# Substitutions in a nanobody against an Aeromonadaceae DUF6129 protein

The starting design was a 122-residue nanobody modelled against a DUF6129 family protein from Aeromonadaceae, possibly a single domain of it.

Target sequence: MAAISENLLVQIAAAVAKNGFDKAGRSTVQQQFPDIKLTYCLLDEMGPKEPFREYDGFSLFLVGNSDHCLSLTNILNEATGVVLAEE

Starting nanobody: QVQLQESGGGLVQPGGSLRLSCSASGSTSNIFAMGWYRQALGKQRELVANINMFGLTDYIDSVKGRFTISRDNAKNMVYLQMNSLKPEDTAVYFCNAKARPGPGSRDSEDYWGQGTQVTVSS

Computed backbone of the complex, before any changes:
């Protein structure tokens, strides 16, 4: 099970910022990181949860292991995916 | 639109348990979050628990470890299991749903049930 490193997180965030949030941009980013589960949503769908990182125009949340529900974590080596919440 | 109906409230002794249910009907496909709020006499309505379409839950600190929100999408139901109830949990509990008004919309509309009374008293 691959963990998310700080360097990988930086790469993901840069790719998201470059490609934007439309269907084509989301598909491009997913192709760059096929082993990481990427979930896109609007920020208000995350409720009052504090993001792991805030960027210009979106926030990033770390997700741990889950069958059908997201399990947020603040620990990189427990994360298997991310939520990208567009502002 | 969305219509919400609560049930399961009542009178219970301190330390007891209740399970609230909320049934959603109408245009439920645009709902992205559901939750429970409560309003004690003389106080403002406050969030108790929320669950989004991914199953991610959030709770006000005073109920963490005691209350559990869950959702059954097949039945359009959301539940609040309330354990270890205290007198300060006494309130009217309202089901809430947040929905998009239309496709592609970034807006949120809130829908509310009529409320169900929970009274925790010896």
């Amino acid at each position: 099970m691959a963990a998310i490193s700080e360097n990988l997180l930086v790469q993901i965030a840069a790719a998201v910022a470059k490609n934007g949030f439309d269907k084509a941009g989301r598909s491009t980013v997913q192709q760059q990181f096929p082993d990481i589960k990427l979930t896109y949503c609007l920020l208000d769908e995350m409720g009052p949860k504090e993001p792991f990182r805030e960027y210009d125009g979106f926030s990033l949340f770390l997700v741990g292991n889950s069958d059908h529900c997201l399990s947020l974590t603040n620990i990189l080596n427990e994360a298997t995916g991310v939520v990208l919440a567009e502002e | 639109q969305v219509q919400l109906q609560e049930s399961g409230g009542g009178l219970v002794q301190p330390g007891g348990s209740l399970r609230l249910s909320c049934s959603a009907s109408g245009s439920t496909s645009n709902i992205f979050a559901m939750g429970w709020y409560r309003q004690a006499l003389g106080k403002q309505r406050e969030l108790v628990a929320n669950i989004n379409m991914f199953g991610l839950t959030d709770y006000i600190d005073s109920v963490k470890g005691r209350f559990t929100i869950s959702r059954d999408n097949a039945k359009n139901m959301v539940y609040l299991q309330m354990n270890s109830l205290k007198p300060e949990d006494t309130a009217v509990y309202f089901c809430n749903a947040k929905a998009r008004p239309g496709p592609g919309s970034r807006d949120s509309e809130d829908y509310w049930g009529q409320g169900t009374q929970v009274t925790v008293s010896s």

Residues are numbered sequentially along each chain, not by an antibody scheme. All complexes were computer models, so structures and outcomes alike were predictions rather than measurements.

The nanobody used all three CDR loops. Phe32 of CDR1 and Arg100 of CDR3 met the target's Asp44 and Glu45, an acidic pair in a helix, while Arg106 reached toward the target's C-terminus. CDR2 lay across a partly nonpolar surface running from the target's Thr39 and Leu70 to its Pro48 and Lys49 loop. Each mutant was made from, and compared with, the best design so far, called the reference.

## 1. R100A and R106V

The binder's Arg100 formed salt bridges with target Asp44 and Glu45. Its Arg106 touched target Leu42, paired with Glu86 and hydrogen-bonded to the Glu87 backbone. Replacing both was predicted to weaken binding greatly, and no reliable pose emerged. Two positive charges facing acidic residues had gone together, so their contributions could not be separated.

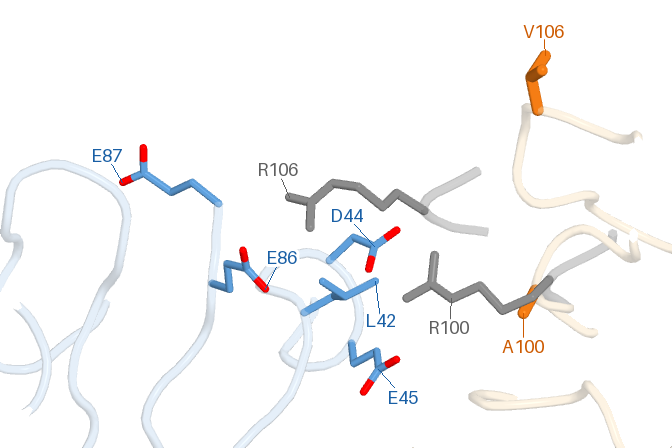
R100A and R106V, overlaid on the reference pose near target Leu42, Asp44, Glu45, Glu86 and Glu87, with old side chains gray, new ones orange and target residues blue. Here and below, any dashes link polar atoms that lie close in one sampled model; some don't hold up in repeat predictions, and the text doesn't count them.

## 2. F32G

The ring of the binder's Phe32 rested against target Asp44 and Glu45. With glycine there, the modelled interaction became much weaker. The nanobody could not be placed with confidence, probably because removing the side chain left this part of the helix uncovered.

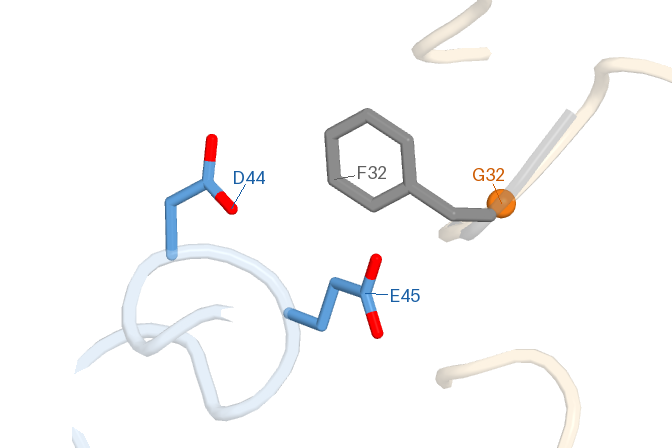
F32G, overlaid on the reference pose beside target Asp44 and Glu45.

## 3. F32L

Leucine offered a branched, nonpolar replacement for the ring lying on target Asp44 and Glu45. The mutant underperformed badly in silico and had no dependable binding geometry. Hydrophobicity alone was apparently insufficient, suggesting that the ring's size or flatness mattered.

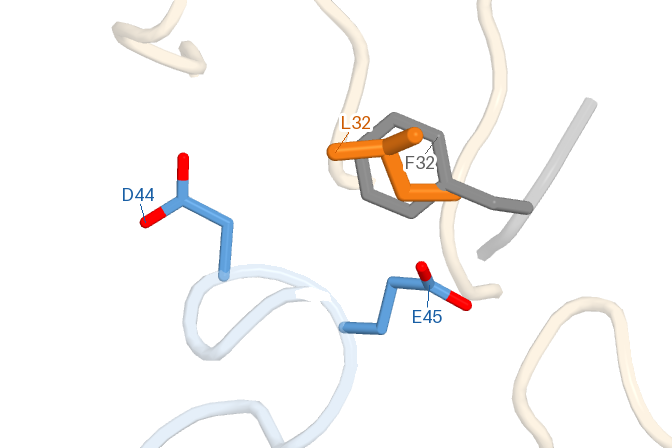
F32L beside target Asp44 and Glu45.

## 4. F32H and R106H

Histidine replaced both Phe32, over the target's acidic pair, and Arg106, the partner of target Glu86. The calculation strongly disfavored the combination and left its pose uncertain. Histidine is more polar than phenylalanine, and shorter than arginine and mostly uncharged, so either substitution could have been responsible.

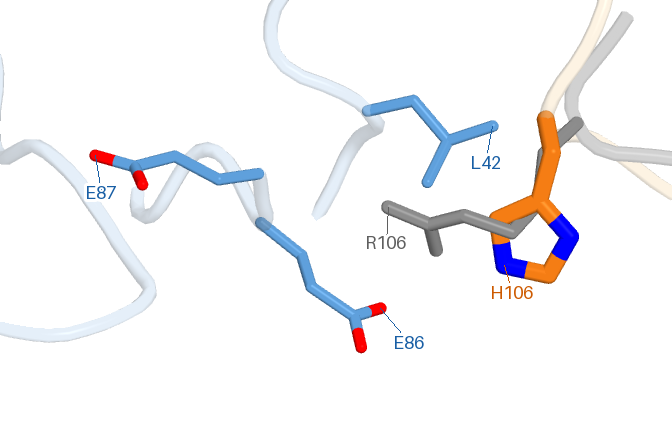
R106H, overlaid on the reference pose near target Leu42, Glu86 and Glu87.

## 5. F54K

In CDR2, Phe54 lay against target Thr39, Cys41 and Leu70. Introducing lysine had a large negative predicted effect, with no trustworthy complex. This patch is uncharged and fairly nonpolar, and probably could not compensate for burying a charged amine.

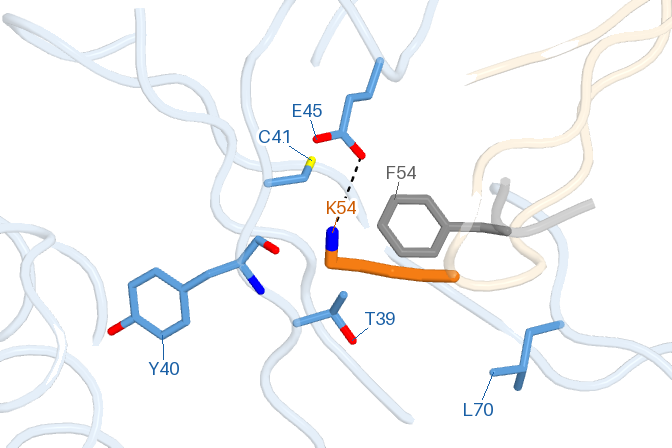
F54K among target Thr39, Tyr40, Cys41, Glu45 and Leu70.

## 6. F32M

Methionine put a flexible, nonpolar chain in place of the ring contacting target Asp44 and Glu45. Predicted binding weakened sharply, and the model found no convincing placement. Like leucine, methionine seemed unable to stand in for a rigid aromatic face.

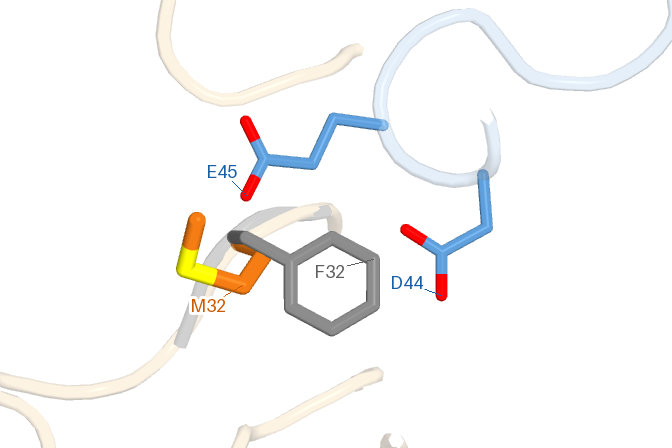
F32M, overlaid on the reference pose next to target Asp44 and Glu45.

## 7. R106Q

Arg106, which contacted target Leu42, Glu86 and Glu87, was now changed alone. The glutamine mutant fell far below the reference in silico and lacked a reliable pose. Glutamine can donate hydrogen bonds, but it is shorter and neutral, so losing the salt bridge to Glu86 was a likely cause.

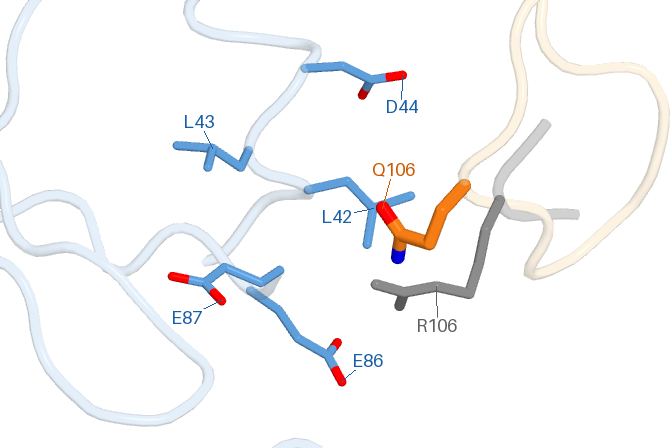
R106Q, overlaid on the reference pose near target Leu42, Asp44, Glu86 and Glu87.

## 8. R100N

Asparagine replaced the arginine that bridged target Asp44 and Glu45. The modelled interaction was far weaker, and its geometry was unresolved. A short amide presumably had neither the reach nor the charge to engage the acidic pair.

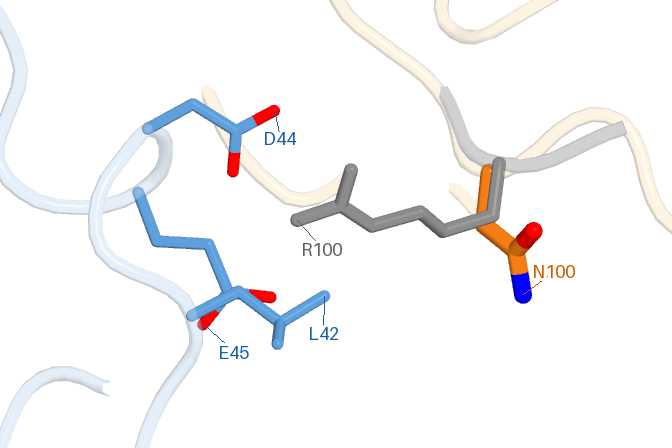
R100N, overlaid on the reference pose near target Leu42, Asp44 and Glu45.

## 9. L56P and R106K

The binder's Leu56 nestled against target Met46, Lys49 and Leu72, while Arg106 paired with target Glu86. Proline and lysine at these positions were heavily disfavored by the calculation, which gave no credible pose. Proline may have distorted CDR2, or lysine, although positive, may have failed to reproduce arginine's hydrogen bonds.

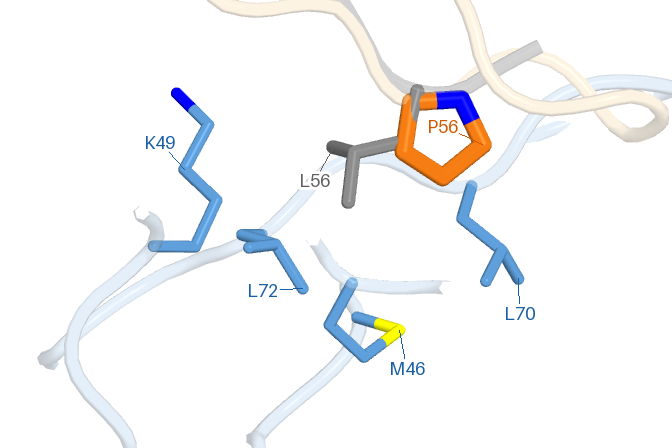
L56P, overlaid on the reference pose among target Met46, Lys49, Leu70 and Leu72.

## 10. M53K

Met53 of CDR2 only grazed target Glu45. Changing it to lysine was predicted to strengthen binding. Lys53 formed a salt bridge with Glu45, and the neighboring Phe54 gained contact with target Met46. The likely benefit was turning a marginal contact into a complementary charge pair. This mutant became the reference.

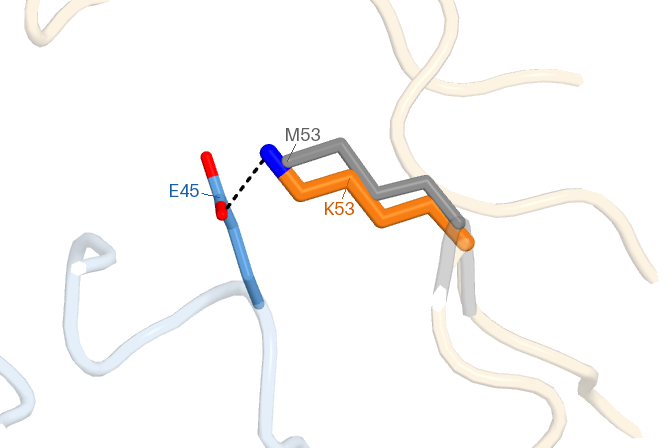
M53K beside target Glu45.

## 11. F32S and F54V

In the new reference, Phe32 still covered the target's acidic pair. Phe54 touched target Thr39, Cys41, Met46 and Leu70, and shared a backbone hydrogen bond with Leu70. Substituting serine and valine had a strongly negative predicted effect, leaving no secure pose. Given the earlier results at position 32, serine might have sufficed to cause this, so little could be concluded about valine.

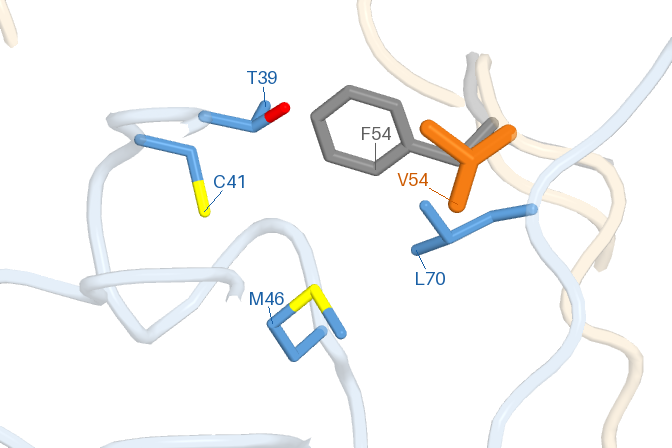
F54V from the F32S and F54V mutant, overlaid on the reference pose near target Thr39, Cys41, Met46 and Leu70.

## 12. F54V and R106T

Valine again replaced Phe54 on the target's Leu70 patch, while threonine replaced Arg106, which met target Leu42 and Glu86. The mutant underperformed by a wide margin in silico and could not be positioned reliably. Threonine removed a salt bridge that already appeared important, again obscuring valine's effect.

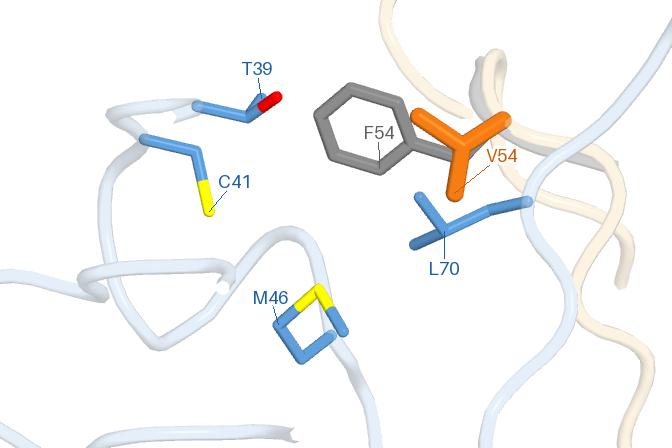
F54V from the F54V and R106T mutant, overlaid on the reference pose near target Thr39, Cys41, Met46 and Leu70.

## 13. T57G and R100H

The backbone of the binder's Thr57 hydrogen-bonded to target Lys49. Arg100 leaned on target Leu42 and Glu45 and bridged the acidic pair. With glycine and histidine, the modelled interaction became much weaker and the pose doubtful. Histidine was probably a poor counterion, although glycine might also have loosened CDR2.

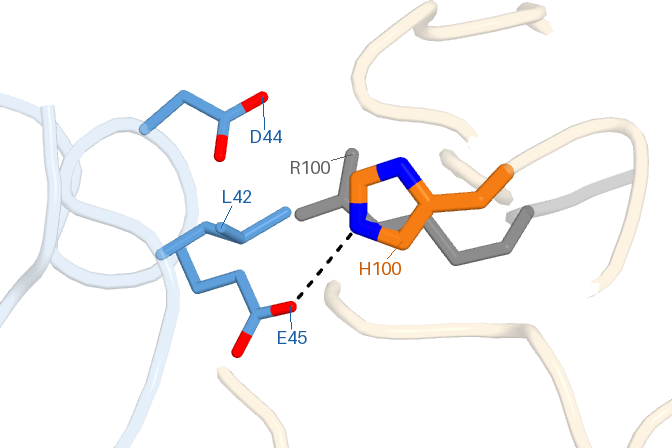
R100H near target Leu42, Asp44 and Glu45.

## 14. R100Y

Tyrosine replaced Arg100, which supplied both surface contact with target Leu42 and Glu45 and salt bridges to Asp44 and Glu45. The substitution was predicted to weaken binding severely. Tyr100 still touched Leu42 and Glu45, but the salt bridges vanished, the nanobody shifted, and its Phe32 lost contact with Asp44. Bulk apparently could not replace positive charge here.

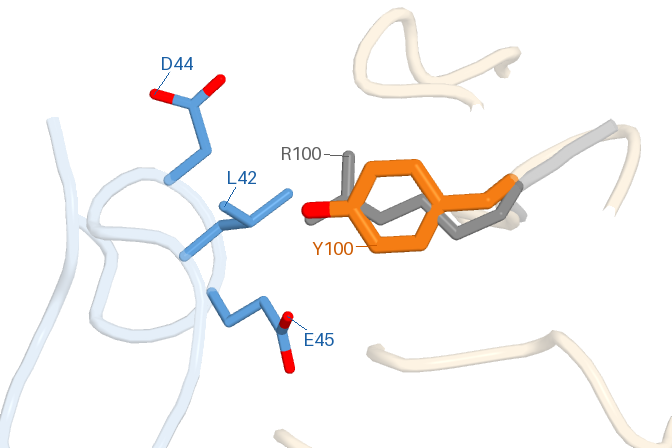
R100Y near target Leu42, Asp44 and Glu45.

## 15. G102S

Gly102 in CDR3 had no persistent contact with the target. Serine left predicted binding essentially unchanged. It made no lasting contact either, consistent with a position outside the interface, and the reference was retained.

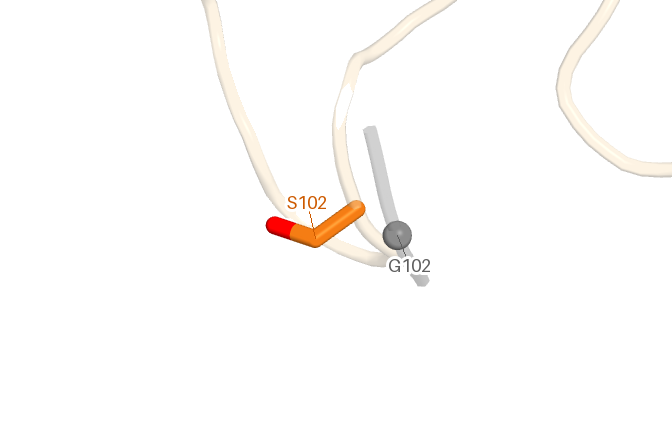
G102S, with no target residue close enough to be drawn.

## 16. F54L and D58W

Phe54 occupied the target patch of Thr39, Cys41, Met46 and Leu70. The binder's Asp58 touched target Pro48 and Lys49, forming a salt bridge with the latter. The double mutant outperformed the reference in silico.

Leu54 contacted target Thr39, Leu70 and Val83, while Trp58 spread over target Met46, Gly47, Pro48 and Lys49. The broad indole ring may have repaid the lost salt bridge by covering proline and the hydrocarbon part of lysine, and leucine kept position 54 nonpolar. Neither substitution could be credited alone, and both were carried forward.

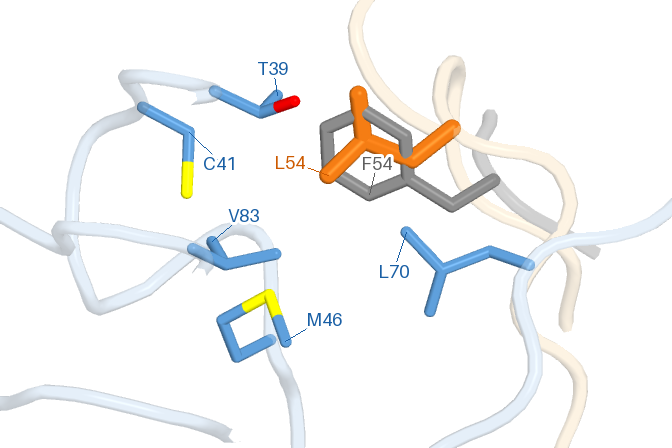
F54L among target Thr39, Cys41, Met46, Leu70 and Val83.

## 17. N52S

The binder's Asn52 hydrogen-bonded to the backbone of target Glu45. Serine made the modelled interaction weaker, and was not kept. Ser52 merely brushed Glu45, probably being too short to preserve the bond. Nearby, Leu54 exchanged target Val83 for Cys41, and Arg100 lost its close packing with Glu45.

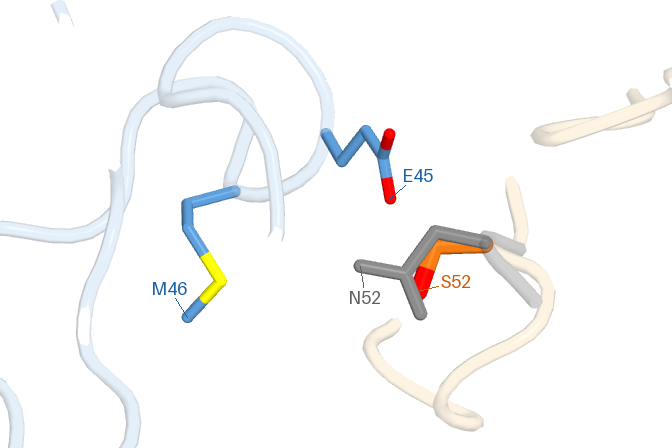
N52S beside target Glu45 and Met46.

## 18. F32D

Phe32, which in this reference rested on target Glu45, was changed to aspartate. The predicted effect was large and negative, and no well-defined complex emerged. Besides removing the ring, the substitution put a carboxylate beside two acidic target residues, where repulsion was likely.

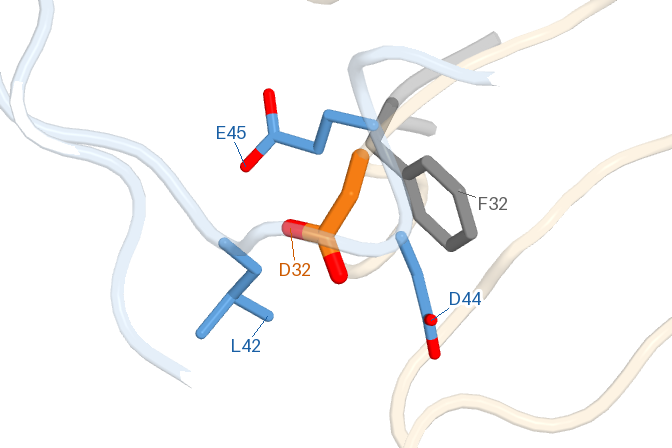
F32D near target Leu42, Asp44 and Glu45.

## 19. E109V

Glu109 in CDR3 made no sustained contact with the target. The valine mutant was favored by the calculation and became the reference.

Val109 also stayed clear of the target, but contacts changed elsewhere. The framework residue Leu47 reached target Pro48, and Leu56 added target Val63 and Ser71. Meanwhile Leu54 lost target Leu70, Trp58 lost target Met46, and Thr57 lost its hydrogen bond to target Lys49. These shifts did not clearly explain the gain. Removing a negative charge near an acidic target, or altering the shape of CDR3, might have helped.

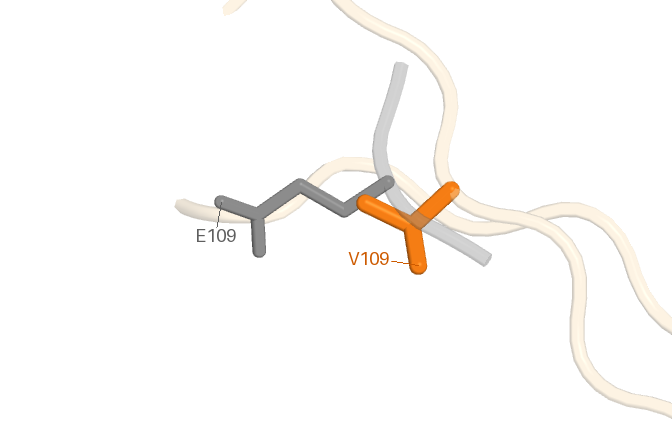
E109V, with no target residue near enough to be shown.

## The resulting design

The best design carried M53K, F54L, D58W and E109V. It was predicted to bind far more strongly than the starting nanobody, with a confidently modelled interface.

Final nanobody: QVQLQESGGGLVQPGGSLRLSCSASGSTSNIFAMGWYRQALGKQRELVANINKLGLTWYIDSVKGRFTISRDNAKNMVYLQMNSLKPEDTAVYFCNAKARPGPGSRDSVDYWGQGTQVTVSS

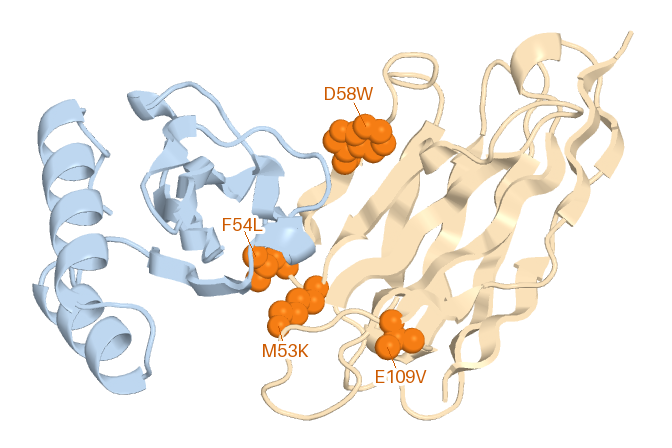
The whole final complex, with the target pale blue, the binder pale orange and side chains that differ from the start as orange spheres.

## What the predictions favored

At the target's Asp44 and Glu45, the predictions favored long, positive side chains and an aromatic cover. Binder Arg100 bridged the acidic pair, Lys53 paired with Glu45, Asn52 held the Glu45 backbone, and Phe32 lay over both residues. Arg106 provided another charged anchor at target Glu86. Every mutant that replaced Phe32, Arg100 or Arg106 fared far worse in the calculation.

Beside this acidic region, the predictions favored nonpolar side chains in CDR2. Phenylalanine or leucine at binder position 54 suited the patch around target Thr39. Leu56 covered target Met46, Val63, Leu70 and Leu72, and Trp58, tested only alongside Leu54, lay on target Pro48 and Lys49. Away from the interface, valine was preferred to glutamate at binder position 109, for uncertain reasons.

The changes to avoid, according to the models, were neutralizing either anchoring arginine, replacing Phe32 with a small, aliphatic or acidic residue, and shortening Asn52. Added positive charge had to be well placed: lysine was favored at position 53, facing the target's Glu45, but strongly disfavored one residue along, on the nonpolar patch.